Nanobody variants against a bacterial DUF5615 domain-containing protein

Target, a bacterial DUF5615 domain-containing protein: MKILLDTCINARVRTDLQTAGYDVVWSGDWPKDPGDEEILATAYRESRILVTLDKDFGELAILRGNPHCGILRLVNLSTKEQSIVCLRVLQLYGDELFSGAIVTAELDRVRIRPPENRA

Starting nanobody, numbered sequentially rather than by an antibody scheme: EVQLVESGGGLVQPGGSLTLSCAASGFTISNHTVAWYRQAPGKKRELVAGINVDGGANYMDSVKGRFTISRDNAKNSVYLQMNSLRAEDTAVYYCATYKTTYEGDNIVLRATLWGQGTLVTVSS

In silico complex, binder last:
């Protein structure tokens, strides 16, 4: 399963996901921040679930209809908690995310917006 | 009272099979996502398999094709069928629940409960 981590995600999360066997790209490695629309477009183009702290990616997907392969937003989590929650959500809901779900995850609560073509 | 009880663990030879069960009492499991975790001595707890309220199942890579998670809401239970067992599958297995509710079209899950665990030993 292929992942793109947004720049604001801590580099520790990249390492933890790579150790768990995910194919990870982190936009913090890029020479310049190309902005949210290009990050989301890159995630779609490369068939990657986008992991972010920022609600703006959900707005791009929902309000503007930008295509994506899933968006996971982590909310109110420490760096260690980001890894734990990210790994849990990717295993439990990775297929839903790849089908276009948008997930918001807190330590004890997960909100899932299903893909548009699900009842 | 509210609890989850795992059962079905035991000693089995490599290549053998076991069926674990996770029985809920004091609440209805039908509106819960259920996950099986395992923890070997000296290792971190890892998520083995999960099953959503609609029956959608997911697995960690090392158990795909060998393990099957299922739910039986009439018996208020979730099962983990473990086939082709290997020594590295030796661990204490736990079930955990996440209550599922809806806010409009959105699905909301909240962590609720863990079982006490059942030991699986795979040894010659």
């Amino acid at each position: 399963m292929k992942i793109l981590l947004d720049t604001c995600i801590n580099a520790r999360v990249r390492t933890d996901l790579q150790t768990a066997g995910y194919d990870v790209v982190w936009s913090g490695d890029w020479p310049k921040d190309p902005g949210d629309e290009e990050i989301l477009a890159t995630a779609y183009r490369e068939s990657r679930i986008l992991v972010t702290l920022d609600k703006d990616f959900g707005e791009l997907a929902i309000l503007r209809g930008n295509p994506h392969c899933g968006i996971l937003r982590l909310v109110n989590l420490s760096t260690k908690e980001q890894s734990i929650v990210c790994l849990r959500v990717l295993q439990l809901y990775g297929d839903e995310l790849f089908s276009g779900a948008i997930v918001t995850a807190e330590l004890d609560r997960v909100r899932i917006r299903p893909p548009e073509n699900r009842a | 009272e509210v609890q989850l009880v795992e059962s079905g663990g035991g000693l089995v030879q490599p290549g053998g099979s076991l069926t674990l069960s996770c029985a809920a009492s004091g609440f209805t499991i039908s509106n819960h996502t259920v996950a099986w975790y395992r923890q070997a001595p000296g290792k971190k707890r890892e998520l083995v398999a999960g099953i959503n309220v609609d029956g959608g199942a997911n697995y960690m890579d090392s158990v795909k094709g060998r393990f099957t998670i299922s739910r039986d809401n009439a018996k208020n239970s979730v099962y983990l069928q473990m086939n082709s067992l290997r020594a590295e599958d030796t661990a204490v297995y736990y079930c955990a629940t996440y209550k599922t509710t809806y806010e409009g079209d959105n699905i909301v899950l909240r962590a609720t409960l863990w079982g006490q665990g059942t030991l699986v030993t795979v040894s010659s």

All structures and binding effects described here were computed and would need experimental confirmation.

1. The predicted outcome for Asn52Trp, compared with the starting design as the current lead, was a loss. In CDR2, binder Asn52 had only grazed target Leu92, Tyr93 and Glu96. The variant could not be placed reliably on the target, so a poor fit of the bulky indole was only one possible explanation.

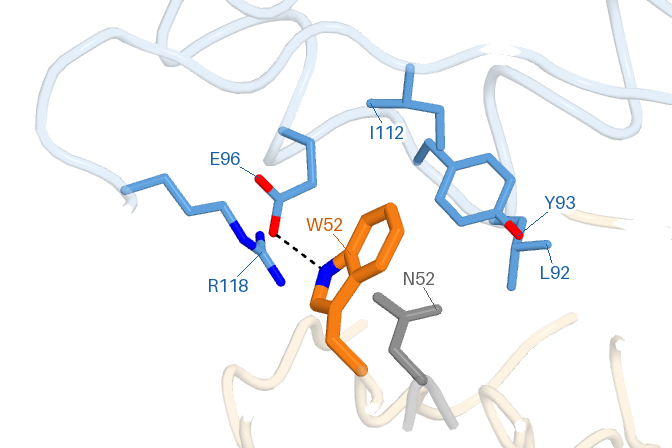
Asn52Trp near target Leu92, Tyr93 and Glu96, with the old side chain in gray, the new one in orange and target residues in blue. In every panel, a dashed line is a polar contact in that particular model; the text goes by what most predictions agree on, which may be fewer bonds.

2. In the Ala111Arg design, modelled binding was weaker than in the current lead. Binder Ala111, in CDR3, had formed a main-chain hydrogen bond with target Asp108. Although arginine can pair with aspartate, no dependable binding geometry emerged, and the long side chain may have been hard to accommodate.

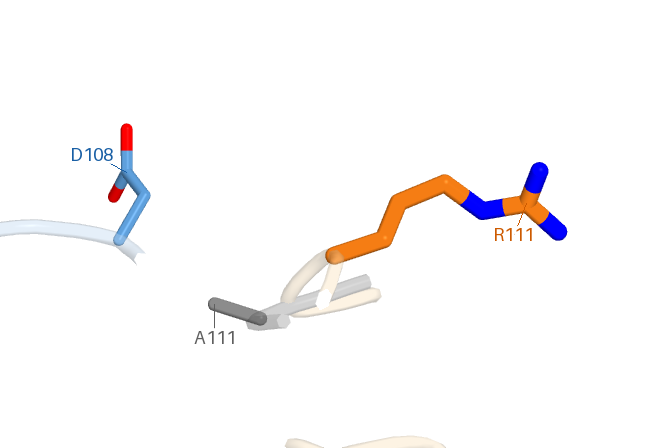
Ala111Arg beside target Asp108.

3. Tyr59Asn was predicted to be detrimental. Binder Tyr59, in CDR2, had made only marginal contact with target Gln91, and the variant's position on the target was uncertain. The contacts did not explain the loss.

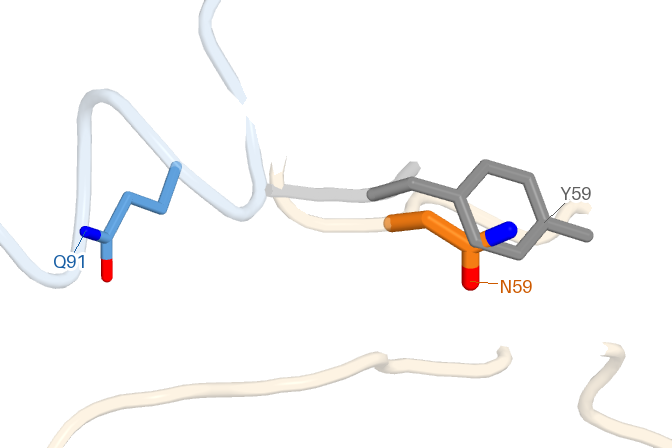
Tyr59Asn beside target Gln91.

4. For Asn52Tyr/Leu109Trp/Arg110His, the computed outcome against the current lead was a loss. In CDR3, binder Leu109 had rested against target Tyr93, Val110 and Ile112, with a main-chain hydrogen bond to Val110, while binder Arg110 lay against target Arg109. Binder Asn52 had been peripheral. The larger rings at 52 and 109 may have crowded the interface, but no reliable complex was obtained and no single edit could be blamed.

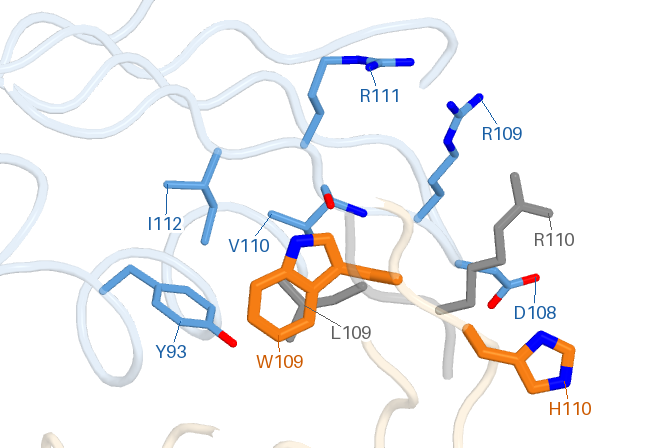
Leu109Trp and Arg110His, overlaid on the earlier design's pose, with target Tyr93, Arg109, Val110 and Ile112.

5. The Arg110Tyr design was expected to bind more weakly than the current lead. Binder Arg110 had contacted target Arg109 despite their shared positive charge, yet removing this apparent repulsion did not help. With the variant's placement unresolved, the reason remained unclear.

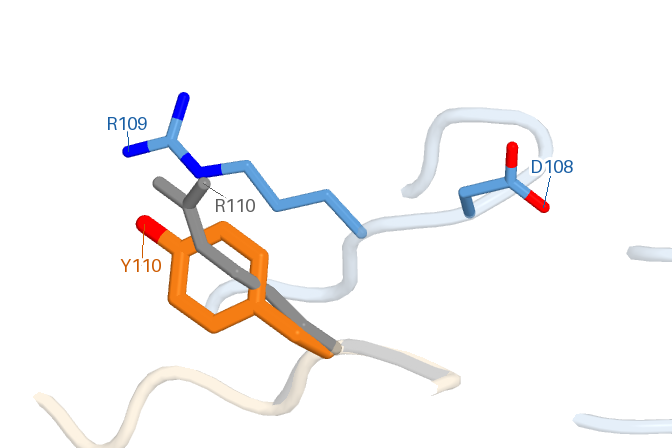
Arg110Tyr near target Asp108 and Arg109.

6. Glu103Trp was computed to be detrimental. Binder Glu103, in CDR3, had formed salt bridges with target Arg109 and Arg111. The variant gave no trustworthy bound structure, but a neutral indole cannot make such bridges, which suggested that this basic patch needed an acidic partner.

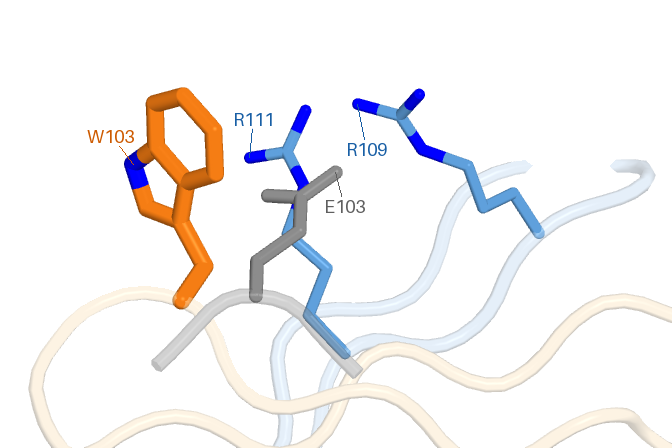
Glu103Trp with target Arg109 and Arg111.

7. The predicted result of Leu109Asp, relative to the current lead, was a loss. Binder Leu109 had occupied a nonpolar surface formed by target Tyr93, Val110 and Ile112. Burying a carboxylate there would probably cost hydration without supplying a counter-charge, although the new contacts could not be established.

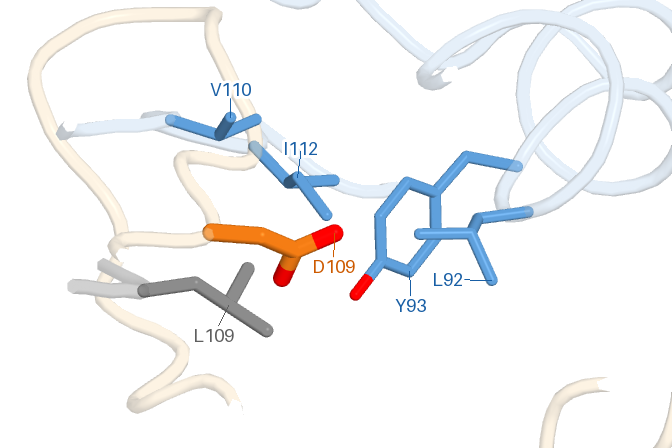
Leu109Asp, overlaid on the earlier design's pose, with target Leu92, Tyr93, Val110 and Ile112.

8. In the Gly56Lys design, modelled binding was far stronger than in the current lead. Binder Gly56, in CDR2, had made no persistent contact, whereas lysine formed salt bridges with Asp95 and Glu96 on a target helix. The gain plausibly came from a long, positive side chain reaching an acidic patch that had been left largely unengaged. This design became the current lead.

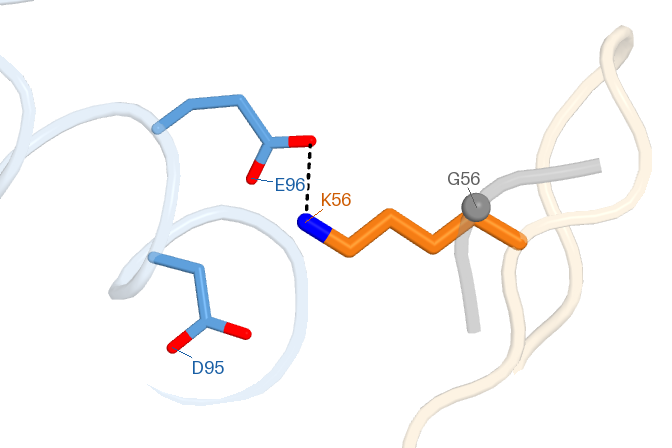
Gly56Lys with target Asp95 and Glu96.

9. Asn52Arg was predicted to be beneficial. Where binder Asn52 had only brushed target Glu96, arginine formed a salt bridge with it, lay against target Tyr93 and hydrogen-bonded to the backbone of target Leu92. Its flexible stem and charged tip apparently suited a site where rigid tryptophan had fared poorly. Elsewhere, binder Tyr98 gained a hydrogen bond to target Arg88, and binder Ile107 gained packing against target Ile112. The design, carrying Arg52 and Lys56, became the current lead.

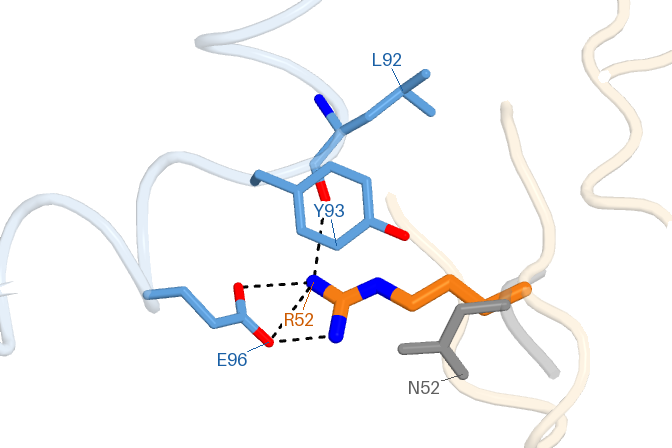
Asn52Arg with target Leu92, Tyr93 and Glu96.

10. For Leu109Pro, the computed outcome against the current lead was a large loss. Binder Leu109 had contacted target Tyr93 and shared a main-chain hydrogen bond with target Val110. Proline lacks an amide hydrogen and restricts the backbone, so it probably disrupted pairing with this target strand, though the complex could not be modelled with confidence.

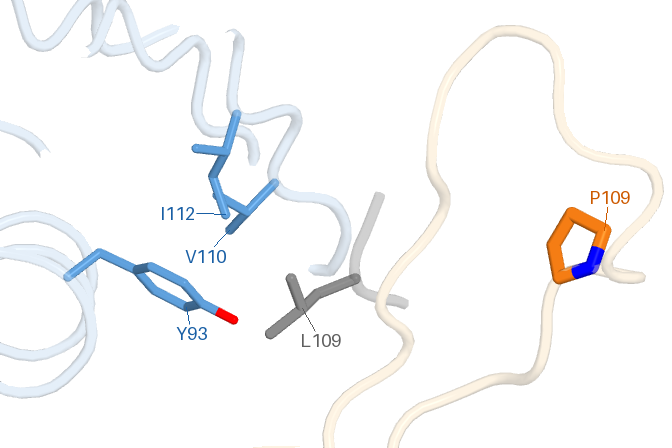
Leu109Pro, overlaid on the earlier design's pose, with target Tyr93, Val110 and Ile112.

11. With Arg52Leu, predicted binding was weaker than in the current lead. Leucine kept the contact with target Tyr93 but lost the salt bridge to target Glu96 and the hydrogen bond to the backbone of target Leu92. Binder Asn58 bonded to that backbone instead, evidently without making up the difference. This pointed to the charged tip of arginine as important.

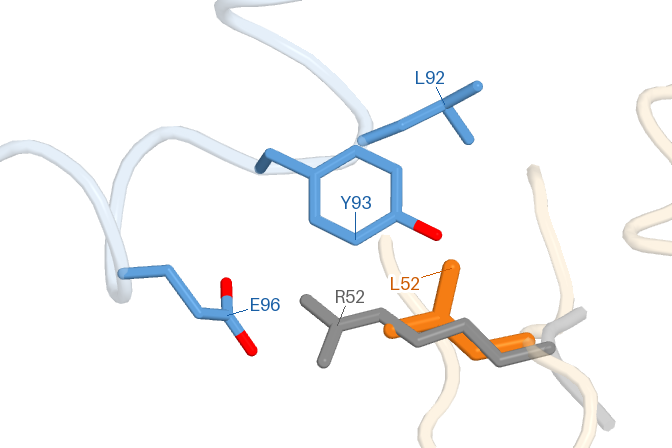
Arg52Leu with target Leu92, Tyr93 and Glu96.

12. Gly50Asn was computed to be strongly detrimental. Binder Gly50, in CDR2, had scarcely reached target Leu92, and asparagine packed against it. However, binder Tyr37 and Tyr98 lost their hydrogen bonds to target Arg88, and binder Asn58 lost its packing against target Gln91. The added side chain may have acted as a wedge between closely fitted surfaces.

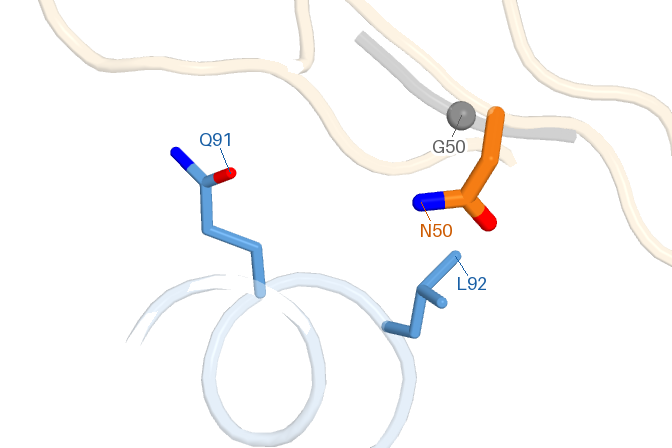
Gly50Asn beside target Gln91 and Leu92.

13. The modelled outcome for Leu109Phe, compared with the current lead, was a loss. Phenylalanine retained the main-chain bond to target Val110 and extended the packing from target Tyr93 to Val110 and Ile112. Meanwhile, binder Ile107 ceased to pack against target Ile112, suggesting that the ring gained its contacts at a neighbor's expense.

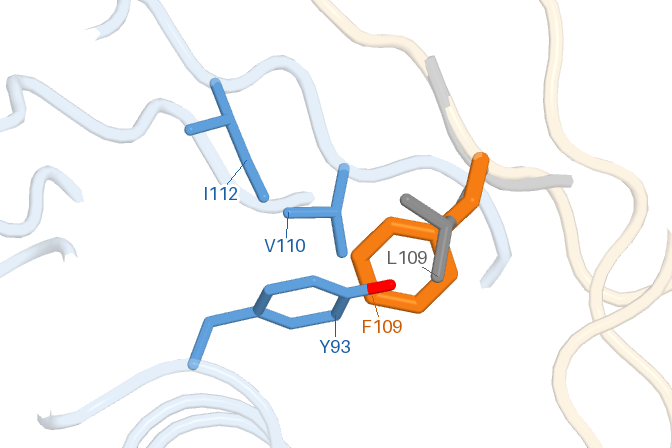
Leu109Phe with target Tyr93, Val110 and Ile112.

14. The Leu109Ile design was expected to bind less tightly than the current lead. Isoleucine preserved the interactions with target Tyr93 and Val110 and also reached target Ile112, while binder Thr33 gained a hydrogen bond to target Tyr93. Binder Ile107 again lost its packing against target Ile112. Since even an isomer of leucine fell short, shape seemed to matter as well as hydrophobicity.

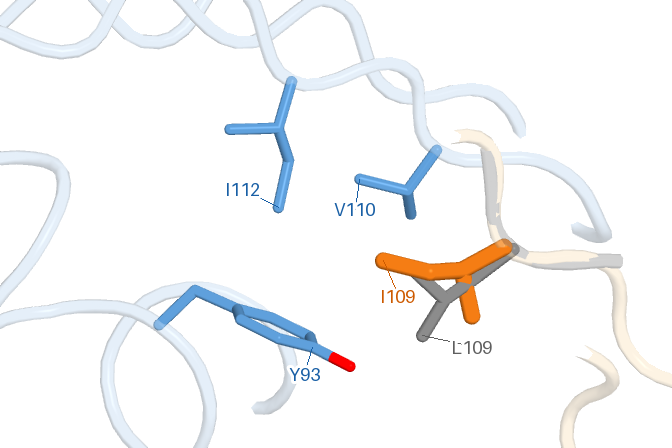
Leu109Ile with target Tyr93, Val110 and Ile112.

15. Asp105Gly was predicted to be essentially inconsequential. Binder Asp105, in CDR3, had lightly touched target Ile112 and Pro114, and glycine remained just within reach of the latter. Binder Asn106 gained packing against target Ile112 without evident benefit. The position appeared peripheral, and the current lead was retained.

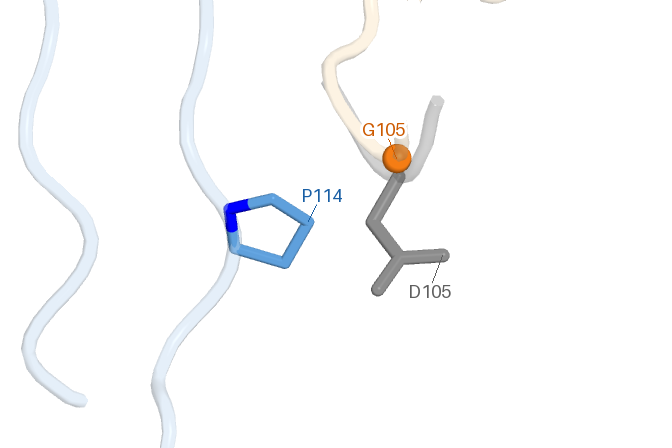
Asp105Gly near target Pro114.

16. For Tyr98Phe/Asp105Gly/Ala111Pro, the computed outcome against the current lead was a gain. Within CDR3, binder Phe98 stayed against target Arg88 without the former hydrogen bond, and binder Pro111 stayed against target Asp108 without the former main-chain bond. Binder Gly105 only skimmed target Pro114. Binder Asn106 gained packing against target Ile112, while binder Asn58 lost its packing against target Gln91. These contacts did not readily explain the gain, although proline may have stiffened the loop favorably. Asp105Gly alone had been neutral, but neither other edit was isolated, so neither could be credited individually. All three were carried forward.

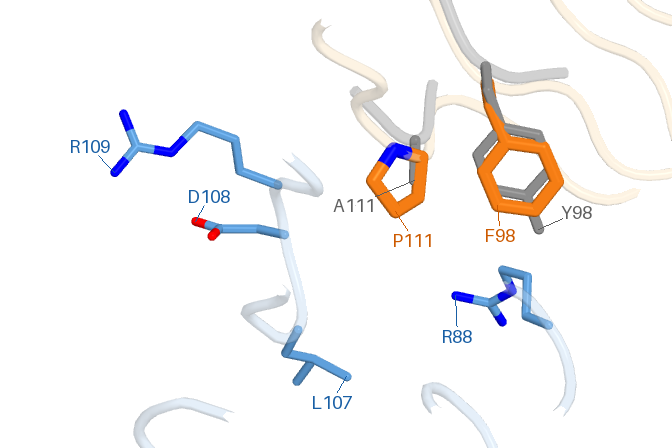
Ala111Pro and Tyr98Phe with target Arg88, Leu107, Asp108 and Arg109.

The best design of the series carried Asn52Arg/Gly56Lys/Tyr98Phe/Asp105Gly/Ala111Pro. Its interface was modelled with confidence, and its predicted binding was far better than that of the starting nanobody.

Final sequence: EVQLVESGGGLVQPGGSLTLSCAASGFTISNHTVAWYRQAPGKKRELVAGIRVDGKANYMDSVKGRFTISRDNAKNSVYLQMNSLRAEDTAVYYCATFKTTYEGGNIVLRPTLWGQGTLVTVSS

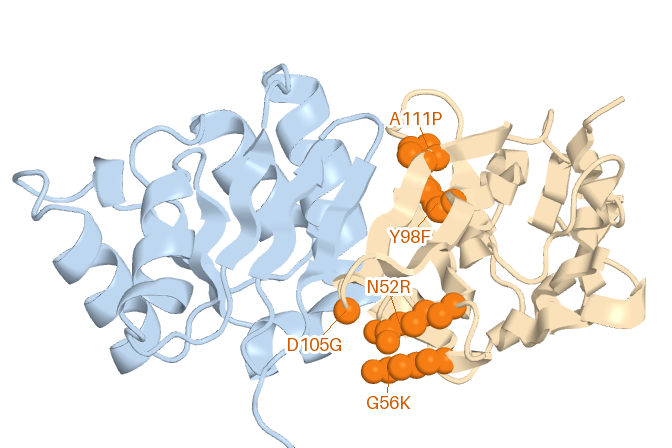
The final complex, with the target in pale blue, the binder in pale orange and side chains differing from the start as orange spheres.

Overall, the predictions favored a binder that engaged both the helical surface and an adjacent strand of the target. On the helical side, they favored long, positive CDR2 side chains: Lys56 against target Asp95 and Glu96, and Arg52 spanning target Leu92, Tyr93 and Glu96, with glycine kept at binder position 50. Binder Phe98 and the framework residues Tyr37 and Leu47 covered target Arg88, Gln91 and Leu92, while framework Lys44 paired with target Asp16.

Along the strand, the predictions favored main-chain pairing of binder Ile107 and Leu109 with target Ile112 and Val110, leucine itself at binder position 109, and an acidic residue at 103 facing target Arg111. Binder Arg110 was best retained despite the nearby like charge, position 105 tolerated glycine, and 111 accepted alanine or, in combination, proline. The predictions disfavored tryptophan or leucine at binder position 52, added bulk at 50, asparagine at 59, arginine at 111, and charged, aromatic or beta-branched residues at 109, where proline was most damaging.